The target was the protein archease from Methanonatronarchaeia.

Target sequence: MKKFKFLEHTADAQFIAYGRTIEEAFENVGLATFEAMLNTDRIDLEEKIEIDLHAQQIEELVYEWLSELIFLFSANNIVFNKFDVNIDRDEDGFKLSGSILGEKIDMEKHKIHTEVKAPTYHGLSVKQNDFFEIKVLLDT

Starting minibinder sequence: SLEERIKERKREIQEVKETIREKPPGTEQAIAYLEELLEKNKDRPRELESVVAIAKRYLKRLQ

All structures and binding effects described here were predicted by computation rather than measured.

## Variant 1

The replacements Y33H and L34P amounted to a large predicted downgrade from the starting design, which remained the incumbent. In binder helix 2, both original residues had rested against target Phe71, and Tyr33 had also touched target Ser74 and hydrogen-bonded to the Lys117 backbone. The variant could not be placed reliably, perhaps because proline disrupts helices and histidine lacks tyrosine's reach.

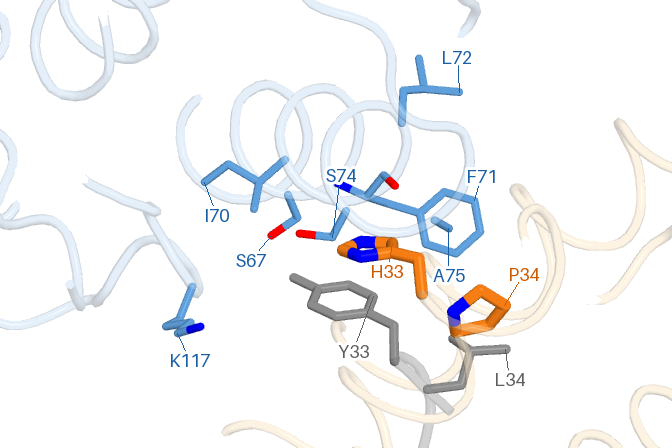
Y33H and L34P are overlaid on the incumbent's pose, with old side chains gray, new ones orange and target residues, including Phe71, Ser74 and Lys117, blue. Here and below, any dashes link polar atoms that lie close in one sampled model; the discussion ignores those that don't recur across predictions.

## Variant 2

For binding to the target, Q29R, L34Q and R61H were predicted to be strongly detrimental. Binder Arg29 lacked glutamine's hydrogen bond to target Asn77, and binder His61 lost the salt bridge to target Glu68. Binder Gln34 still met target Phe71, although a polar amide probably suited that ring less well than leucine.

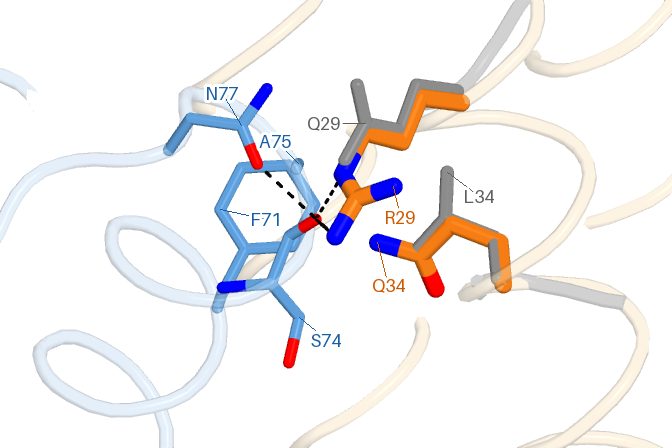
Q29R and L34Q are shown with target Phe71, Ser74, Ala75 and Asn77.

## Variant 3

In the modeled complex, the Y33Q and R57Y variant bound far less favorably than the incumbent. No dependable binding arrangement emerged. The replacements removed both an aromatic partner for target Phe71 and the helix 3 charge that had paired with target Glu64 and Glu68, and either loss could have mattered.

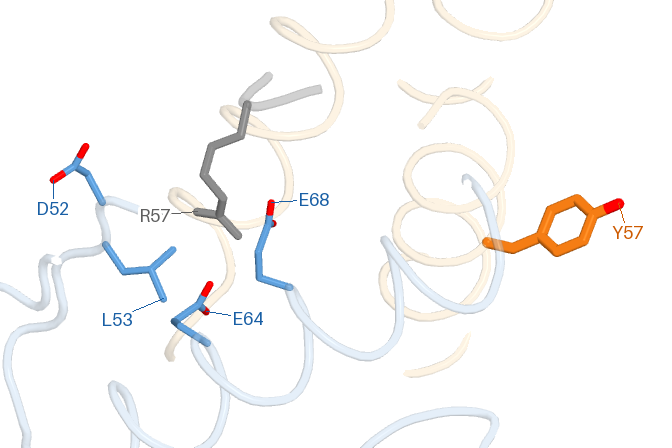
R57Y is overlaid on the incumbent's pose near target Leu53, Glu64 and Glu68.

## Variant 4

The model indicated that R46L and S50K greatly weakened the interface. In binder helix 3, Leu46 lost arginine's contact with target Tyr121. Binder Lys50 exchanged serine's hydrogen bond to target Glu64 for salt bridges to Glu60 and Glu64. These new charge pairs apparently could not offset the lost packing or the cost of fitting a longer side chain.

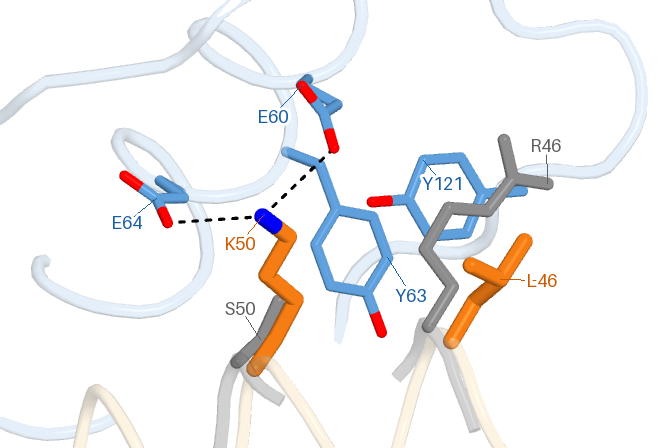
S50K and R46L are shown with target Glu60, Tyr63, Glu64 and Tyr121.

## Variant 5

The binder bearing Y33L and Y58L was expected to engage the target much less tightly than the incumbent. The two tyrosines had contacted target Phe71 from helices 2 and 3. The variant's placement was uncertain, suggesting that hydrophobicity alone could not substitute for both rings and the hydrogen bond to target Lys117.

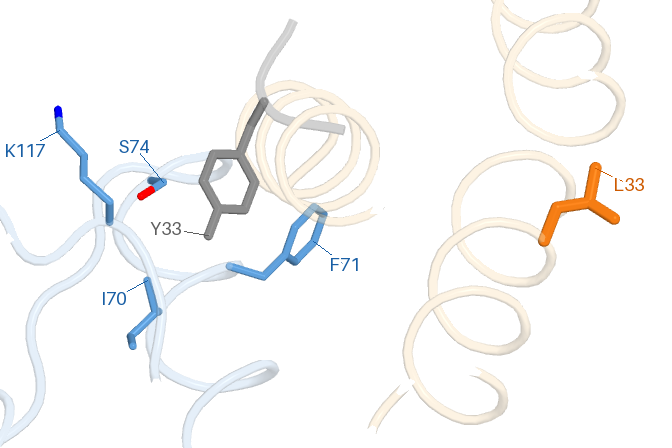
Y33L is overlaid on the incumbent's pose near target Phe71, Ser74 and Lys117.

## Variant 6

Binding was computed for S50L and R61H, which together hurt it severely. Binder Leu50 lay against target Tyr63 and Glu64 but could not supply serine's hydrogen bond, and the shorter, largely neutral His61 made no salt bridge to target Glu68. Packing also disappeared between binder Ala30 and target Phe71, and between binder Arg57 and target Glu68.

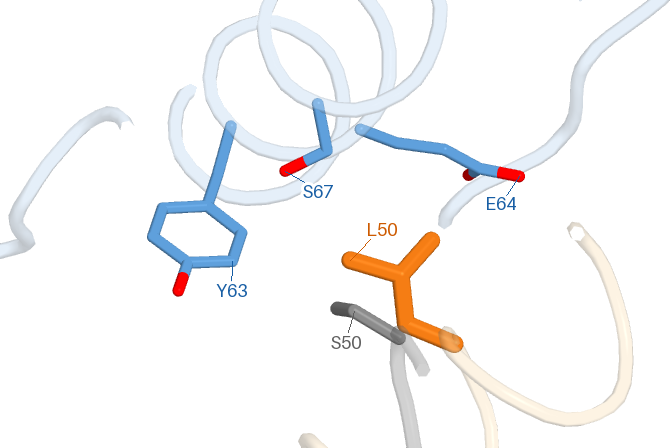
S50L is shown with target Tyr63, Glu64 and Ser67.

## Variant 7

Taken together, K40E, R46K and A53R were roughly neutral for predicted binding and were not retained. Binder Glu40 turned a salt bridge with target Asp139 into a close approach of like charges, while binder Lys46 preserved contact with target Tyr121. Binder Arg53 formed a salt bridge with target Glu64, which alanine had only grazed. The electrostatic gain and loss may have canceled.

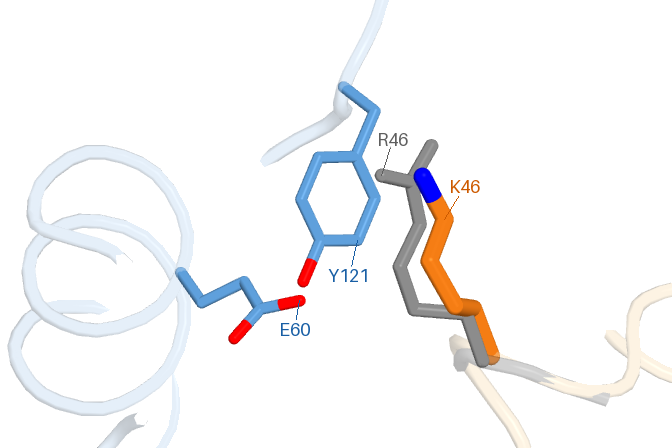
R46K is shown with target Glu60 and Tyr121.

## Variant 8

For predicted binding, R46P, E47L and I54Y were highly detrimental. Binder Arg46 and Glu47 had leaned on target Tyr121, and binder Ile54 on target Ser67 and Phe71. The new contacts could not be assigned with confidence, but proline may have disturbed helix 3, and tyrosine may have crowded the interface.

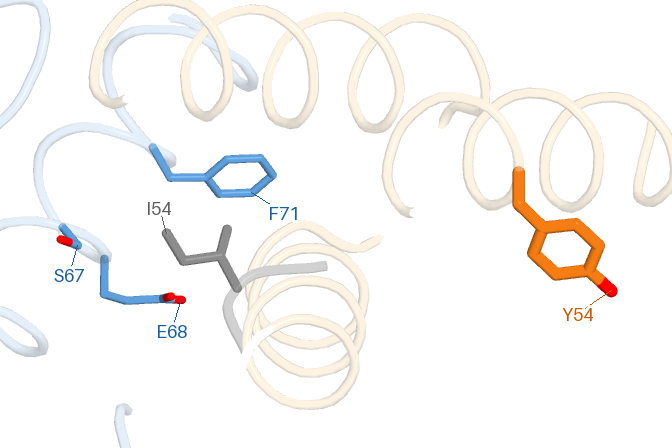
I54Y is overlaid on the incumbent's pose near target Ser67, Glu68 and Phe71.

## Variant 9

In the computed complex, the Y33W and Y58I variant bound much less favorably than the incumbent. Both new residues reached target Phe71. Binder Trp33 kept the hydrogen bond to target Lys117 but traded contact with Ser74 for Ser67 and Ile70. Although binder Ile54 gained contact with target Tyr63, binder Gln29 lost its hydrogen bonds and binder Leu34 left target Phe71. The altered side-chain sizes may have changed how helix 2 sat.

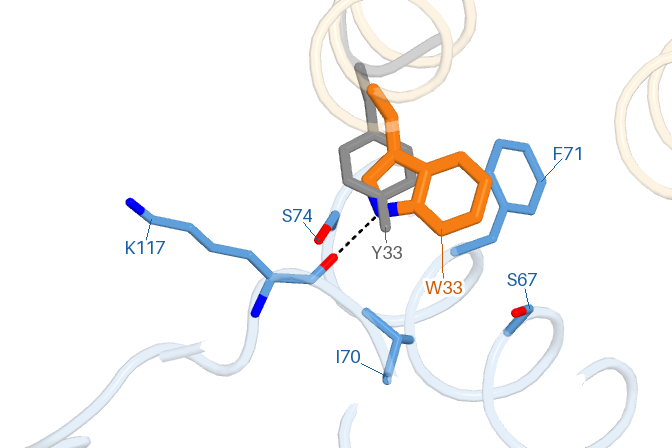
Y33W is shown with target Ser67, Ile70, Phe71, Ser74 and Lys117.

## Variant 10

According to the model, L37I and E47D sharply weakened the interface. Binder Leu37 had only brushed target Lys117 and Ala118, while binder Glu47 had rested on target Tyr121. The variant had no reliable placement, and those contacts did not explain so large an effect. Both new residues generally favor helices less than the originals, which may have contributed.

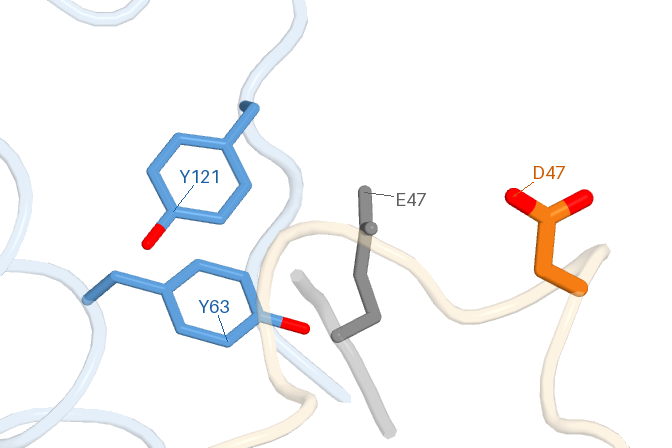
E47D is overlaid on the incumbent's pose near target Tyr63 and Tyr121.

## Variant 11

The binder bearing E35R, P45E and I54L was predicted to engage the target more tightly than the incumbent, and all three replacements were carried forward. Binder Leu54 contacted target Ser67 and Phe71, as isoleucine had, and binder Arg46 gained packing against target Glu60. Binder positions 35 and 45 made no persistent target contact before or after. Leucine may have fitted better, or removing proline may have adjusted the start of helix 3, but the effects were not separated.

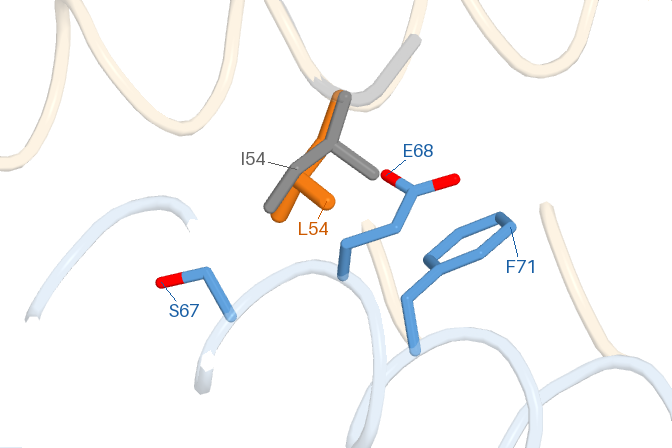
I54L is shown with target Ser67, Glu68 and Phe71.

## Variant 12

Binding was modeled for R46Y and Y58I, which impaired it greatly. In the incumbent, Arg46 had lain against target Glu60 and Tyr121, forming a salt bridge and a hydrogen bond respectively, and binder Tyr58 had met target Phe71. No trustworthy complex resulted, plausibly reflecting loss of the charge, the ring at position 58, or both.

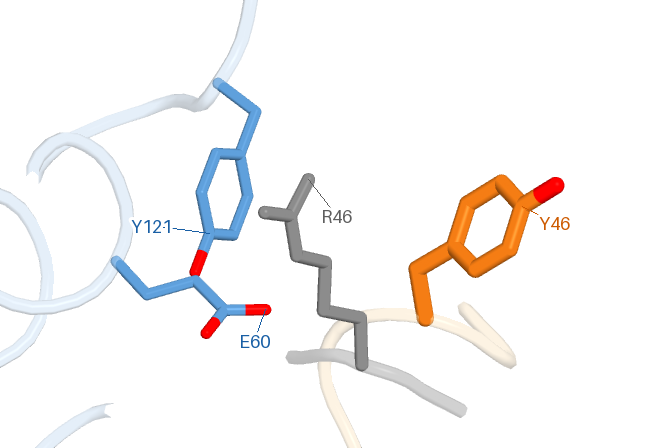
R46Y is overlaid on the incumbent's pose near target Glu60 and Tyr121.

## Variant 13

The pair P24Y and A53R represented a predicted upgrade to binding, and this variant became the incumbent. Where alanine had scarcely reached target Glu64, binder Arg53 formed salt bridges with both Glu60 and Glu64. Binder Arg46 gave up target Glu60, and binder Leu54 exchanged target Ser67 for Glu68. A long cation plausibly suited this acidic patch, consistent with variant 7. Binder loop position 24 made no lasting target contact as either residue, although an indirect contribution remained possible.

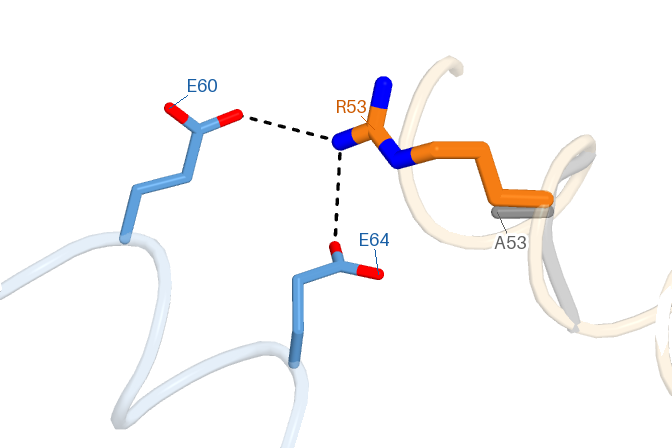
A53R is shown with target Glu60 and Glu64.

## Variant 14

For binding to the target, Q29F, E47Q and R61H were computed to be very detrimental. Binder Phe29 still touched target Ala75 but lost the hydrogen bonds to Ser74 and Asn77, and binder His61 again failed to engage target Glu68. Binder Gln47 stayed against target Tyr121, so the missing polar bonds offered the likelier explanation.

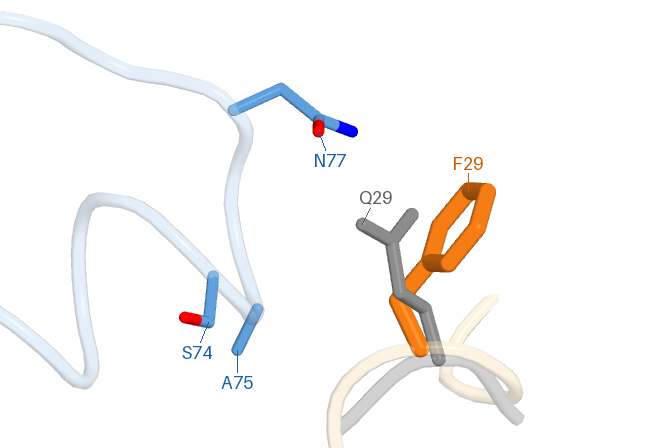
Q29F is shown with target Ser74, Ala75 and Asn77.

## Variant 15

In the modeled complex, the L37Y and K40A variant bound far less favorably than the incumbent. Binder Ala40 could not keep the salt bridge to target Asp139, and binder Tyr37 lost leucine's marginal contact with target Lys117 and Ala118. The binder shifted, and its Arg53 parted from target Glu60, suggesting that this end of helix 2 helped set the overall orientation.

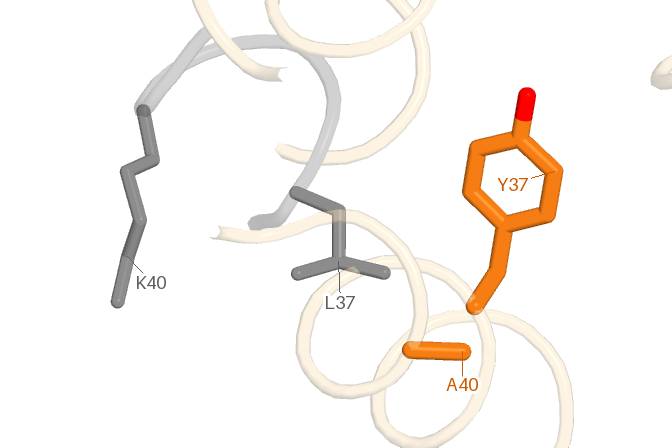
L37Y and K40A are shown with the incumbent overlaid on the new pose and no target residue near enough to draw.

## Variant 16

The model indicated that R46Y, E47P and R53K left the interface much weaker. Binder Tyr46 hardly reached target Tyr121, while binder Pro47 maintained contact with that ring but may have strained helix 3. Binder Lys53 kept the salt bridge to target Glu64 and gained a hydrogen bond to the target's His54 backbone, but no longer paired with Glu60.

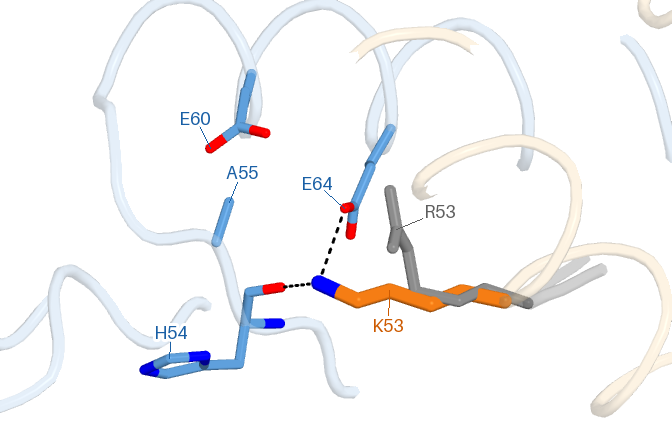
R53K is shown with target His54, Glu60 and Glu64.

## Variant 17

The binder bearing R46L and R57H was expected to hold the target far less tightly than the incumbent. Binder Arg46 had contacted target Tyr121, and binder Arg57 had lain against target Leu53 while pairing with Glu64 and Glu68. The variant's position was unresolved, possibly because two long cations had been withdrawn from an acidic surface.

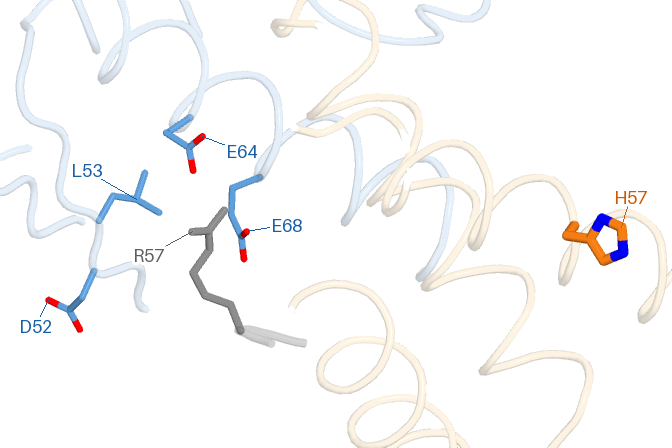
R57H is overlaid on the incumbent's pose near target Leu53, Glu64 and Glu68.

## Variant 18

Binding was computed for E47W, R57Y and Y58L, which hurt it badly. These helix 3 positions had engaged target Tyr121, the Glu64 and Glu68 pair, and Phe71, respectively. With no credible arrangement for the variant, the effects of added bulk, lost charge and lost aromatic packing could not be distinguished.

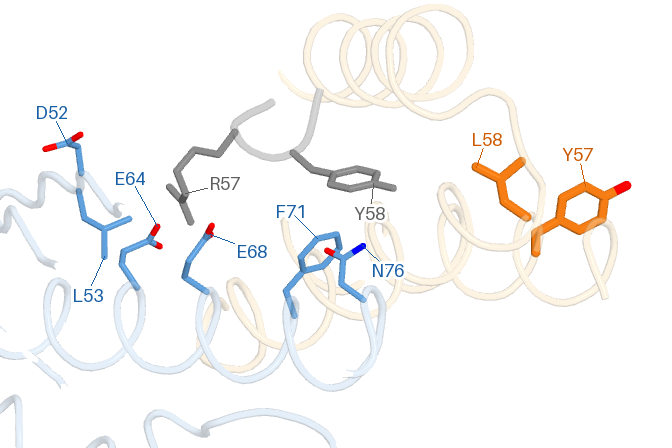
R57Y and Y58L are overlaid on the incumbent's pose near target Leu53, Glu64, Glu68 and Phe71.

## Variant 19

The replacements T19I and Q29R amounted to an approximately neutral change in predicted binding and were not kept. Binder position 19, in helix 1, had no stable target contact either way. Binder Arg29 preserved the contacts with target Ser74 and Ala75, and packed against Asn77 instead of hydrogen-bonding to it. Binder Arg61 gained a hydrogen bond to the target's Glu50 backbone. This apparent tolerance suggested that Q29R was not the main liability in variant 2.

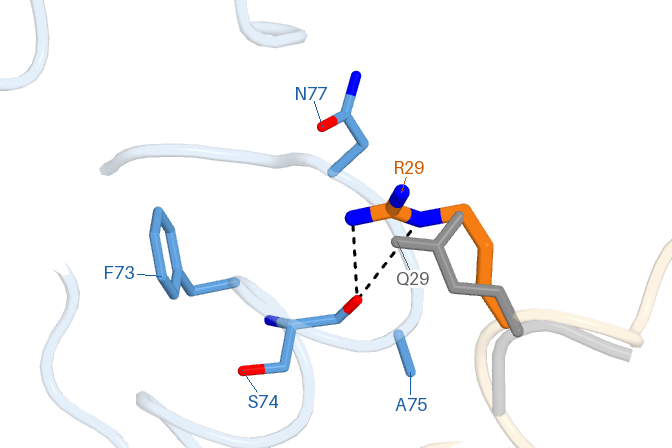
Q29R is shown with target Ser74, Ala75 and Asn77.

## Final design and target preferences

The best design was variant 13, which carried P24Y, E35R, P45E, A53R and I54L. It was predicted to bind far better than the starting design, with a confidently modeled interface.

Final sequence: SLEERIKERKREIQEVKETIREKYPGTEQAIAYLRELLEKNKDRERELESVVRLAKRYLKRLQ

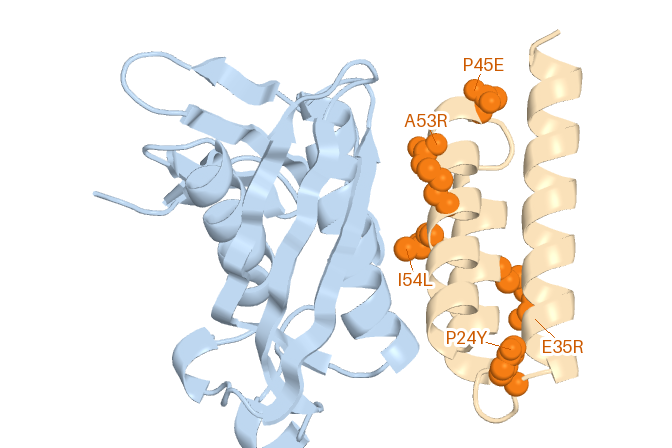
The final complex is shown with the target pale blue, the binder pale orange and side chains that differ from the start as orange spheres.

The predictions favored a nonpolar cluster around target Phe71, formed by binder Ala30, Tyr33, Leu34, Leu54 and Tyr58. Every variant that replaced either tyrosine fared much worse, although replacements always came in combination, so individual preferences remained inferences. Opposite target Glu60, Glu64 and Glu68, the favored binder presented arginines at 53, 57 and 61, together with a small hydrogen-bonding serine at 50.

At the edges, the models favored binder Gln29 near target Ser74 and Asn77, binder Lys40 opposite target Asp139, and binder Arg46 and Glu47 against target Tyr121. Arginine at 29 and lysine at 46 appeared to be tolerated. The predictions disfavored combinations that put proline into the contacting helices, resized the tyrosines beside target Phe71, replaced binder Leu37, enlarged binder Ser50, or removed the positive charge at binder position 46, 57 or 61.